The target is 7-alpha-hydroxysteroid dehydrogenase from Klebsiella pneumoniae, possibly only one domain: MNNSAKIALVTGGSRGLGRATVEALAQRGVNVVLTYKTCLAEANEVVTRVEALGARAIALPFSAGRNRHL

The starting binder is an antibody Fv: VH: EVQLVESGGGLVKPGGSLRLSCAASGFTVSDNASNWVRQAPGKGLEWVGRIRGGPNGAPTDYAAPVKGRFTISRDDSKNTLYLQMNSLKSEDTAVYYCTTVELDLETGGLPFYWGQGTLVTVSS VL: QSVLTQPPSVSGAPGQRVTISCTGSSSNIGALRNVYWYQQLPGTAPKLIIYGNSLRASGVPDRFSASKSGPSASLAITGLQAEDEADYYCQSYGPDGNNVIVFGTGTKVTVL

A model of the two together, with the target as the first chain:
Amino acid sequence: MNNSAKIALVTGGSRGLGRATVEALAQRGVNVVLTYKTCLAEANEVVTRVEALGARAIALPFSAGRNRHL
Amino acid sequence: EVQLVESGGGLVKPGGSLRLSCAASGFTVSDNASNWVRQAPGKGLEWVGRIRGGPNGAPTDYAAPVKGRFTISRDDSKNTLYLQMNSLKSEDTAVYYCTTVELDLETGGLPFYWGQGTLVTVSS
Amino acid sequence: QSVLTQPPSVSGAPGQRVTISCTGSSSNIGALRNVYWYQQLPGTAPKLIIYGNSLRASGVPDRFSASKSGPSASLAITGLQAEDEADYYCQSYGPDGNNVIVFGTGTKVTVL
Repeated sequence: MNNSAKIALVTGGSRGLGRATVEALAQRGVNVVLTYKTCLAEANEVVTRVEALGARAIALPFSAGRNRHL
Repeated sequence: EVQLVESGGGLVKPGGSLRLSCAASGFTVSDNASNWVRQAPGKGLEWVGRIRGGPNGAPTDYAAPVKGRFTISRDDSKNTLYLQMNSLKSEDTAVYYCTTVELDLETGGLPFYWGQGTLVTVSS
Repeated sequence: QSVLTQPPSVSGAPGQRVTISCTGSSSNIGALRNVYWYQQLPGTAPKLIIYGNSLRASGVPDRFSASKSGPSASLAITGLQAEDEADYYCQSYGPDGNNVIVFGTGTKVTVL
């Protein structure tokens, strides 16, 4: 019915193909949750781009290698 | 060189109408979301509304005080934004700015552009 | 309509550090929304200085820095110079599906 609340999850959305996907979704008005591994500044730049397009984004850290030292 | 130039401001009586223009050069307005922001004399910044990027019929959003009275539109052939203001009130008196973020997918830059503003005075 | 709260004014001598707080709520800054900062020199349009919570816009000196914690954000100016005398606004987004833009109340920075 109402698609204004659509949310997409994009893993690795702060760079490369993931970033391009996030920006394409934002252009269409889709809100995005994106993940990043290490660079918060890169992720916040992508969130800024999504917000500038009039959509919402949240950047969350992805802890793929949590405590892999052993 | 990127520019945003607002025009169409002036003196209008309460209940009247006015149409503001924001002519853009140096980038394509339809690729980006654009906002109108106003500033009453001696006061702070207040968001008025937004038109999203994309083809004709792009979604618009409005602040509560102007919803139903103001309409944002875009003419892509002129690379120009408009703000139609109807049923004007004294509290609508402000300098009106248009502002746009240019998305540069190739370089990753994120320039934010503001016009110099146009004054709207609503006075009996 | 939501507003972000800033002190009305701050002042400092040349070379000093000043900070400007921007206090929101759980429905805007505290809902993981990014914070932007604008400088408005007297008689001019606002100019973006910080985006993405802490990223400096092009051409902005590194004596400008910003951070965000919970529902609050802060702009710091170190090495204060006369040219920094301006009004400063924070900006974020509300929780509504319309992505309502919310500005701070504004802070006048005076250089003594």

The site comprises the target's Ala41–Leu53 helical stretch, the Gly54–Ala55 loop, a strand bearing Arg56 and a neighbouring helix bearing Gln27. H: and L: mark the binder's heavy and light chains, target residues are unprefixed, and each chain is numbered sequentially. All structures and binding outcomes are predictions, with no experiments behind them.

## Trial 1

H:G53Q + L:P95N replaces a glycine grazing Gln27 and a proline without lasting contact. The variant is predicted to bind better and is carried forward. H:Gln53 hydrogen-bonds to the Gln27 backbone and rests against Leu53, L:Asn95 hydrogen-bonds to Arg56, and L:Arg33 gains a salt bridge with Glu51. Either new amide may help by reaching an unused polar partner.

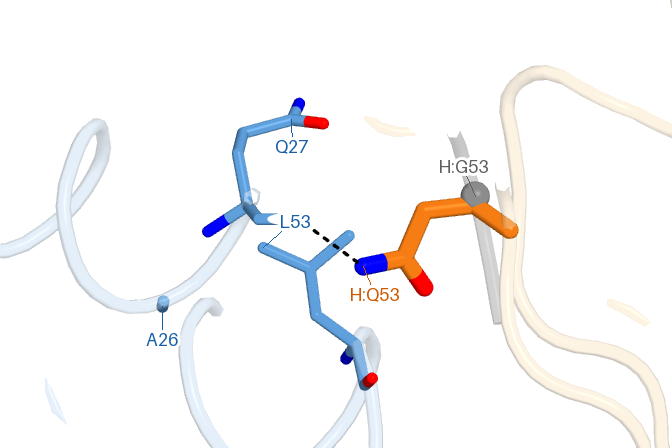
H:G53Q near Ala26, Gln27 and Leu53, with the old residue gray, the new orange and the target blue. Here and below, any dashes link polar atoms that lie close in one sampled model; some don't hold up in repeat predictions, and the text doesn't count them.

## Trial 2

H:A33Y + L:L55R alters an alanine against Leu53 and a leucine against Ala41, Asn44 and Glu45. The pair greatly hurts computed binding and is dropped. No reliable pose emerges; tyrosine may crowd Leu53, but the arginine could also be responsible.

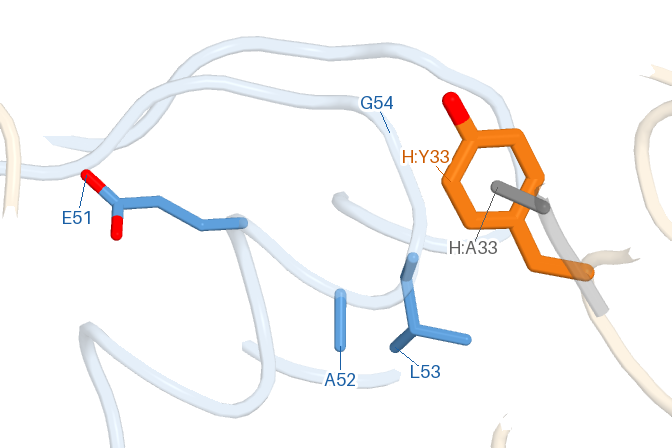
H:A33Y beside target residues Glu51 to Gly54.

## Trial 3

H:G109N + L:N53D changes residues that skim Arg49 and Asn44, respectively. Predicted affinity stays about level with the best design so far, which is retained. H:Asn109 has no steady partner and L:Asp53 still skims Asn44, suggesting peripheral side chains. Contacts gained elsewhere with Ala52 and Arg56 bring no net benefit.

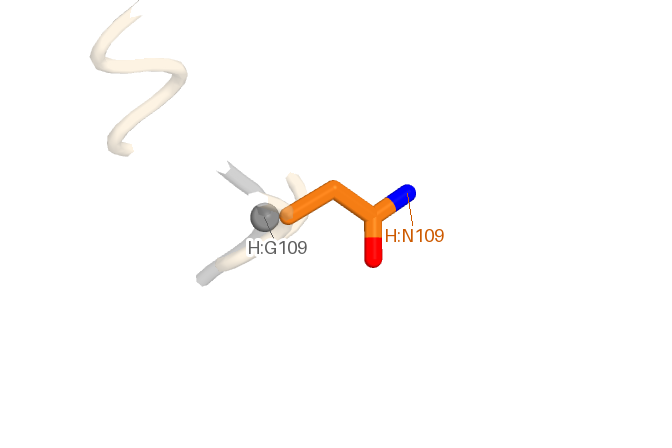
H:G109N, with no target residue near enough to draw.

## Trial 4

H:L110A + L:Y51H replaces a leucine lying on Thr48 and Arg49, and a framework tyrosine that covers Glu45 and Thr48 and hydrogen-bonds to Glu45. The prediction is severe impairment, and neither mutation is kept. The variant cannot be placed confidently; the smaller side chains plausibly leave the helix poorly covered.

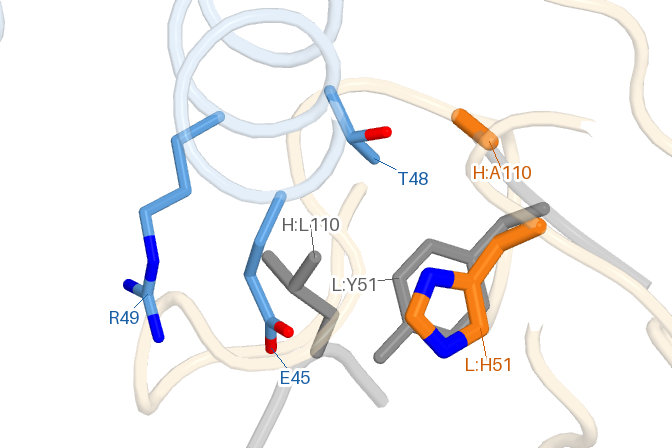
H:L110A + L:Y51H overlaid on the earlier pose, with Glu45, Thr48 and Arg49.

## Trial 5

The binder is changed by L:A31T, where alanine brushes Arg56. No net effect on modelled binding follows, and alanine stays. Threonine makes no lasting contact and L:Leu32 leaves Ile58, suggesting that this packing is dispensable.

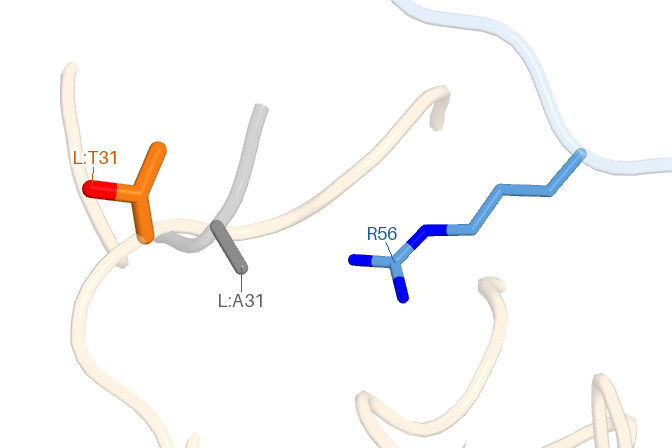
L:A31T beside Arg56.

## Trial 6

H:V101M lengthens a side chain resting on Ala52. The variant is expected to bind about as well and is not adopted. Methionine also reaches Thr48, and H:Gln53 settles against Gln27. The extra length apparently fits without adding much.

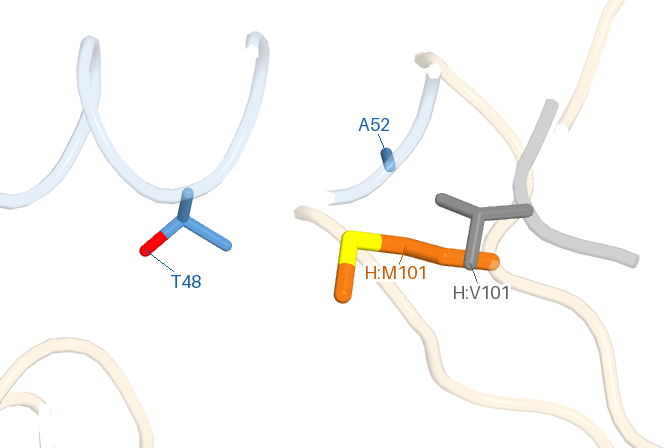
H:V101M with Thr48 and Ala52.

## Trial 7

L:Y36R + L:N99R replaces a tyrosine that touches Thr48 and hydrogen-bonds to Glu51, and an asparagine that touches Ala55 and hydrogen-bonds to the Gly54 backbone. Computed binding suffers badly, and the pair is discarded. No dependable pose results. Despite the nearby acidic Glu51, long charged side chains may not reproduce these close neutral contacts.

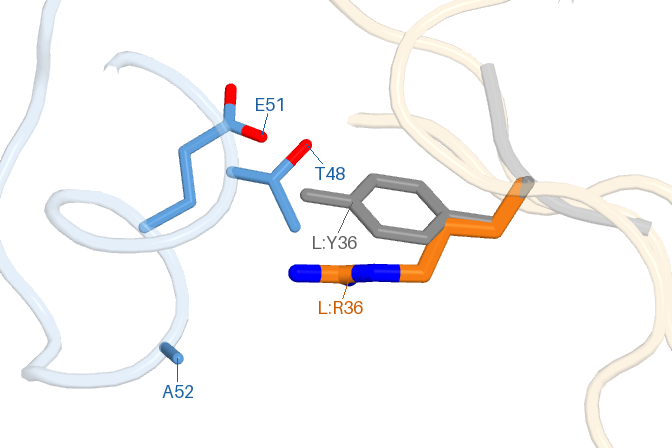
L:Y36R overlaid on the earlier pose, with Thr48, Glu51 and Ala52.

## Trial 8

L:Y93G removes a ring lying against Glu51. Predicted affinity sinks below the best design so far, so tyrosine stays. Glycine loses the contact, and the L:Arg33–Glu51 salt bridge and L:Asn99–Gly54 hydrogen bond disappear, although H:Leu105 gains Arg49. The ring probably helps position its neighbours.

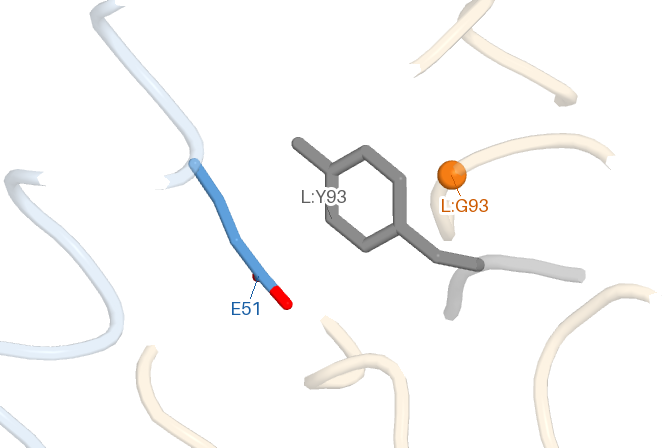
L:Y93G beside Glu51.

## Trial 9

H:R52Y + H:Q53R replaces residues hydrogen-bonded to the backbones of Gly54 and Gln27, respectively; the glutamine also touches Leu53. The computed result is impairment, and both are rejected. H:Tyr52 meets Met1, Leu53 and Gly54, H:Arg53 meets Leu53, and the L:Asn95 backbone bonds to Arg56. These contacts apparently cannot offset losing both original hydrogen bonds.

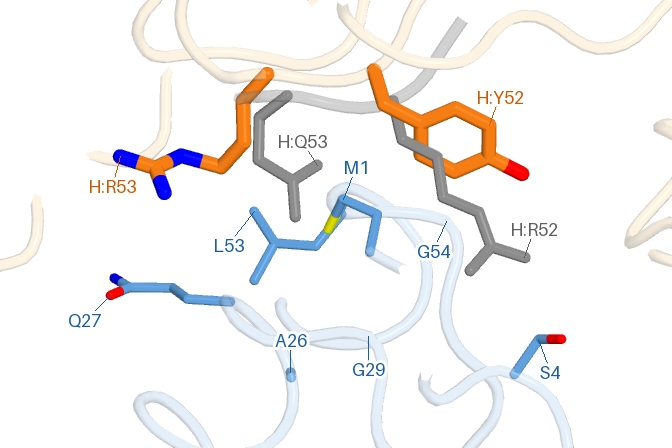
H:R52Y + H:Q53R amid target residues including Met1, Gln27, Leu53 and Gly54.

## Trial 10

L:N34E + L:N99S changes one asparagine against Val47 and Glu51, and another holding the Gly54–Ala55 loop. Weaker predicted binding follows, and both asparagines stay. In a different pose, L:Glu34 contacts Thr48 but approaches Glu45, while L:Ser99 loses the loop. Charge repulsion and serine's shorter reach may both contribute.

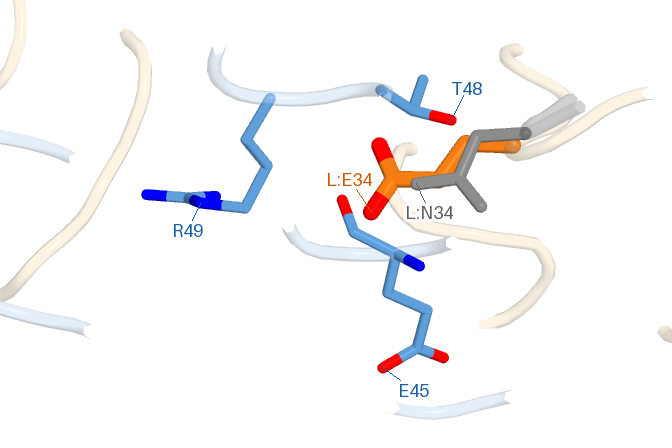
L:N34E with Glu45, Thr48 and Arg49, the earlier binder overlaid on the new pose.

## Trial 11

H:R50L replaces an arginine resting against Gly54. The variant is predicted to bind worse and is set aside. Its pose is uncertain, so contacts cannot show whether length or charge matters.

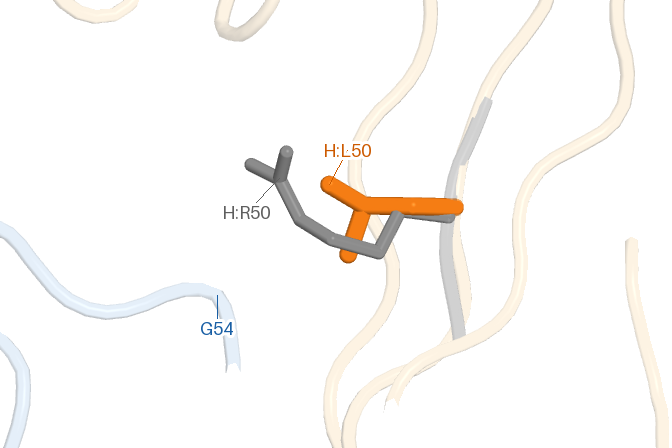
H:R50L overlaid on the earlier pose, beside Gly54.

## Trial 12

H:A33I + H:G108W enlarges the alanine on Leu53 and a glycine whose backbone hydrogen-bonds to Arg49. This sharply reduces modelled binding and is not kept. No trustworthy pose is found. Both larger replacements for H:Ala33 accompany large losses, suggesting limited room, though neither is tested alone.

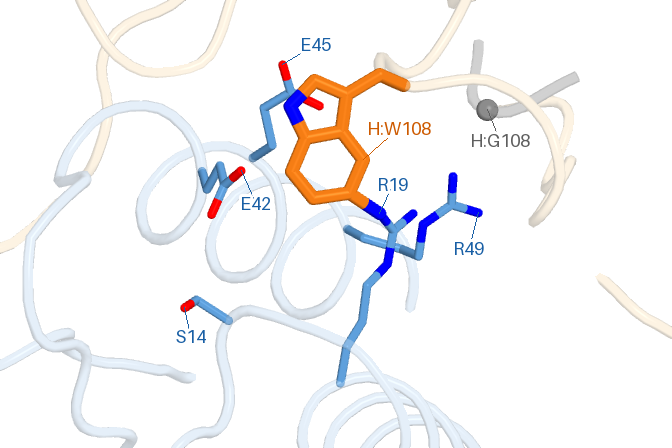
H:G108W amid target residues including Arg19, Glu45 and Arg49.

## Trial 13

H:L103V + L:A57P changes a leucine on Arg49 and Leu53 and an alanine without steady contact. Predicted affinity rises above the best design so far, and both are carried forward. Valine keeps the same partners, and proline stays unengaged. H:Gln53 gains a hydrogen bond to the Leu53 backbone, the H:Asp104 backbone bonds to Arg49, and H:Leu105 meets Glu23. The loops may seat better through either the shorter valine or the stiffer proline.

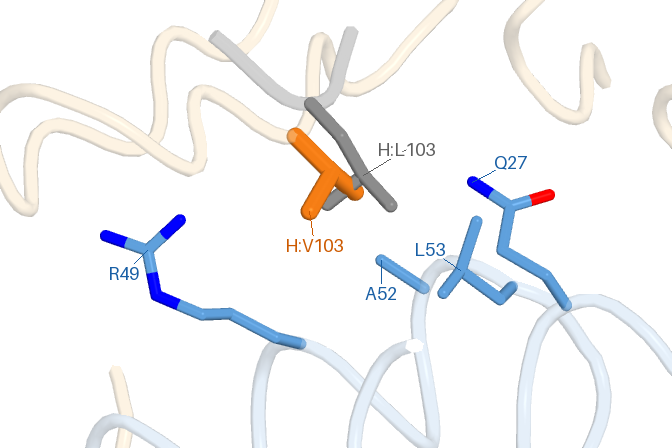
H:L103V with Gln27, Arg49, Ala52 and Leu53.

## Trial 14

L:G52R + L:N53T alters a glycine whose backbone hydrogen-bonds to Asn44 and an asparagine grazing that residue. The prediction is a large loss of binding, and the pair is dropped. The pose is unresolved, but arginine may not fit where the backbone approaches the helix so closely.

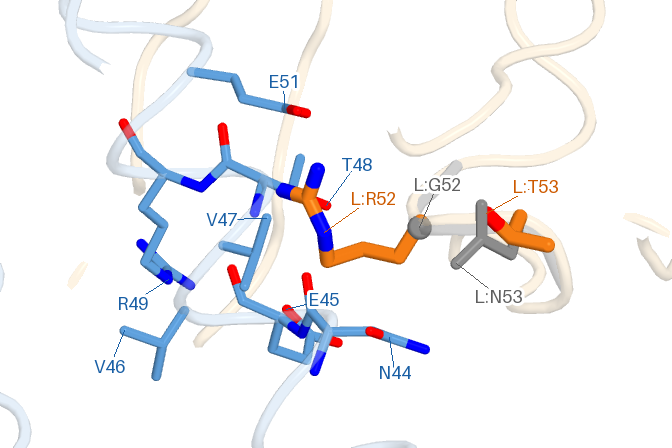
L:G52R + L:N53T overlaid on the earlier pose, with Asn44 to Arg49 and Glu51.

## Trial 15

H:N56A trims an asparagine with no persistent target contact. A large enhancement of computed binding follows, and the mutation is kept. H:Ala56 forms a backbone-to-backbone hydrogen bond with Gln27, which the H:Asp31 backbone also engages. H:Gln53 adds a bond to the Ala26 backbone, and H:Arg52 switches backbone partners from Leu53 to Gly54. The smaller residue probably lets CDR-H2 settle closer.

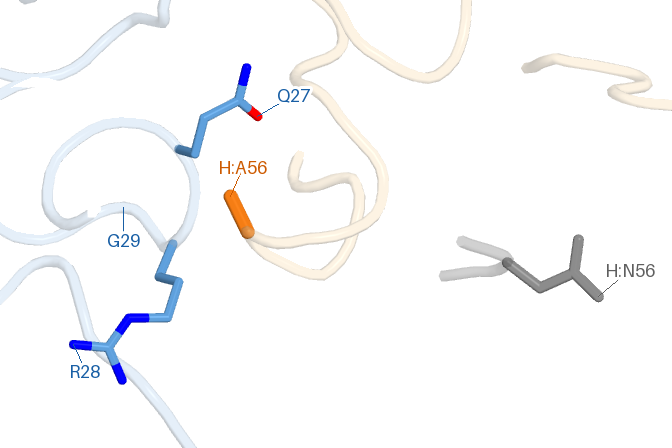
H:N56A with Gln27, Arg28 and Gly29, the earlier binder overlaid on the new pose.

## Trial 16

L:N34R + L:Y93L replaces two residues lying against Glu51. The asparagine also touches Val47 and hydrogen-bonds to Thr48 and the Asn44 backbone; the tyrosine bonds to the Glu51 backbone. The variant is predicted to bind worse and is rejected. Packing persists and the L:Arg34 backbone bonds to Glu51, but the original hydrogen bonds vanish, along with L:Tyr36–Glu51, L:Gly52–Thr48 and H:Gly109–Arg49. Packing seems unable to replace this polar network.

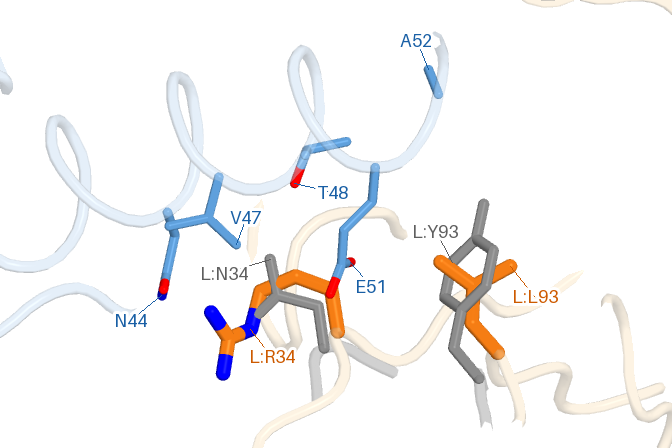
L:N34R + L:Y93L with Asn44, Val47, Thr48, Glu51 and Ala52.

## Final design and target preferences

The best design overall carries H:G53Q + H:N56A + H:L103V + L:A57P + L:P95N: VH: EVQLVESGGGLVKPGGSLRLSCAASGFTVSDNASNWVRQAPGKGLEWVGRIRQGPAGAPTDYAAPVKGRFTISRDDSKNTLYLQMNSLKSEDTAVYYCTTVEVDLETGGLPFYWGQGTLVTVSS VL: QSVLTQPPSVSGAPGQRVTISCTGSSSNIGALRNVYWYQQLPGTAPKLIIYGNSLRPSGVPDRFSASKSGPSASLAITGLQAEDEADYYCQSYGNDGNNVIVFGTGTKVTVL

It is predicted to bind far better than the start, with moderate confidence in its interface.

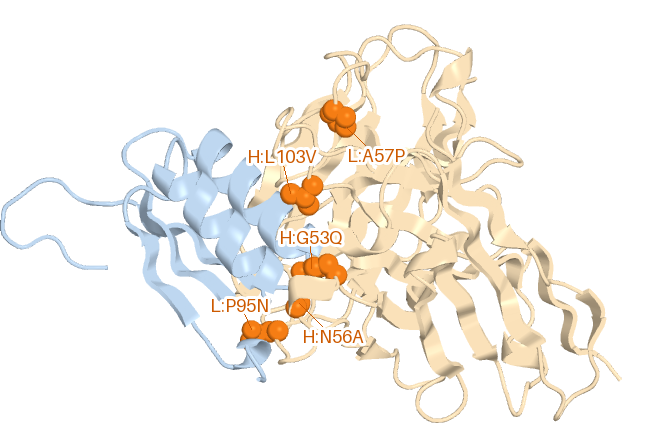
The final complex, with the target pale blue, the binder pale orange and mutated side chains as orange spheres.

The predictions favor a CDR-H2 that hydrogen-bonds to the target backbone around Gln27 and Gly54, using H:Arg52, H:Gln53 and a small H:Ala56, with H:Arg50 retained. They favor compact nonpolar residues at H:33 and H:103 against Leu53, and H:Leu110 and L:Tyr51 covering Thr48. Around Glu51 and the following loop and strand, they favor tyrosines at L:36 and L:93 and asparagines at L:34, L:95 and L:99.

They disfavor bulk at H:33, H:108 and L:52, charge at L:34, L:36, L:55 and L:99, and trading hydrogen bonds for packing alone. Of these preferences, only those at H:50, H:56 and L:93 rest on single mutations; the others are inferred from pairs.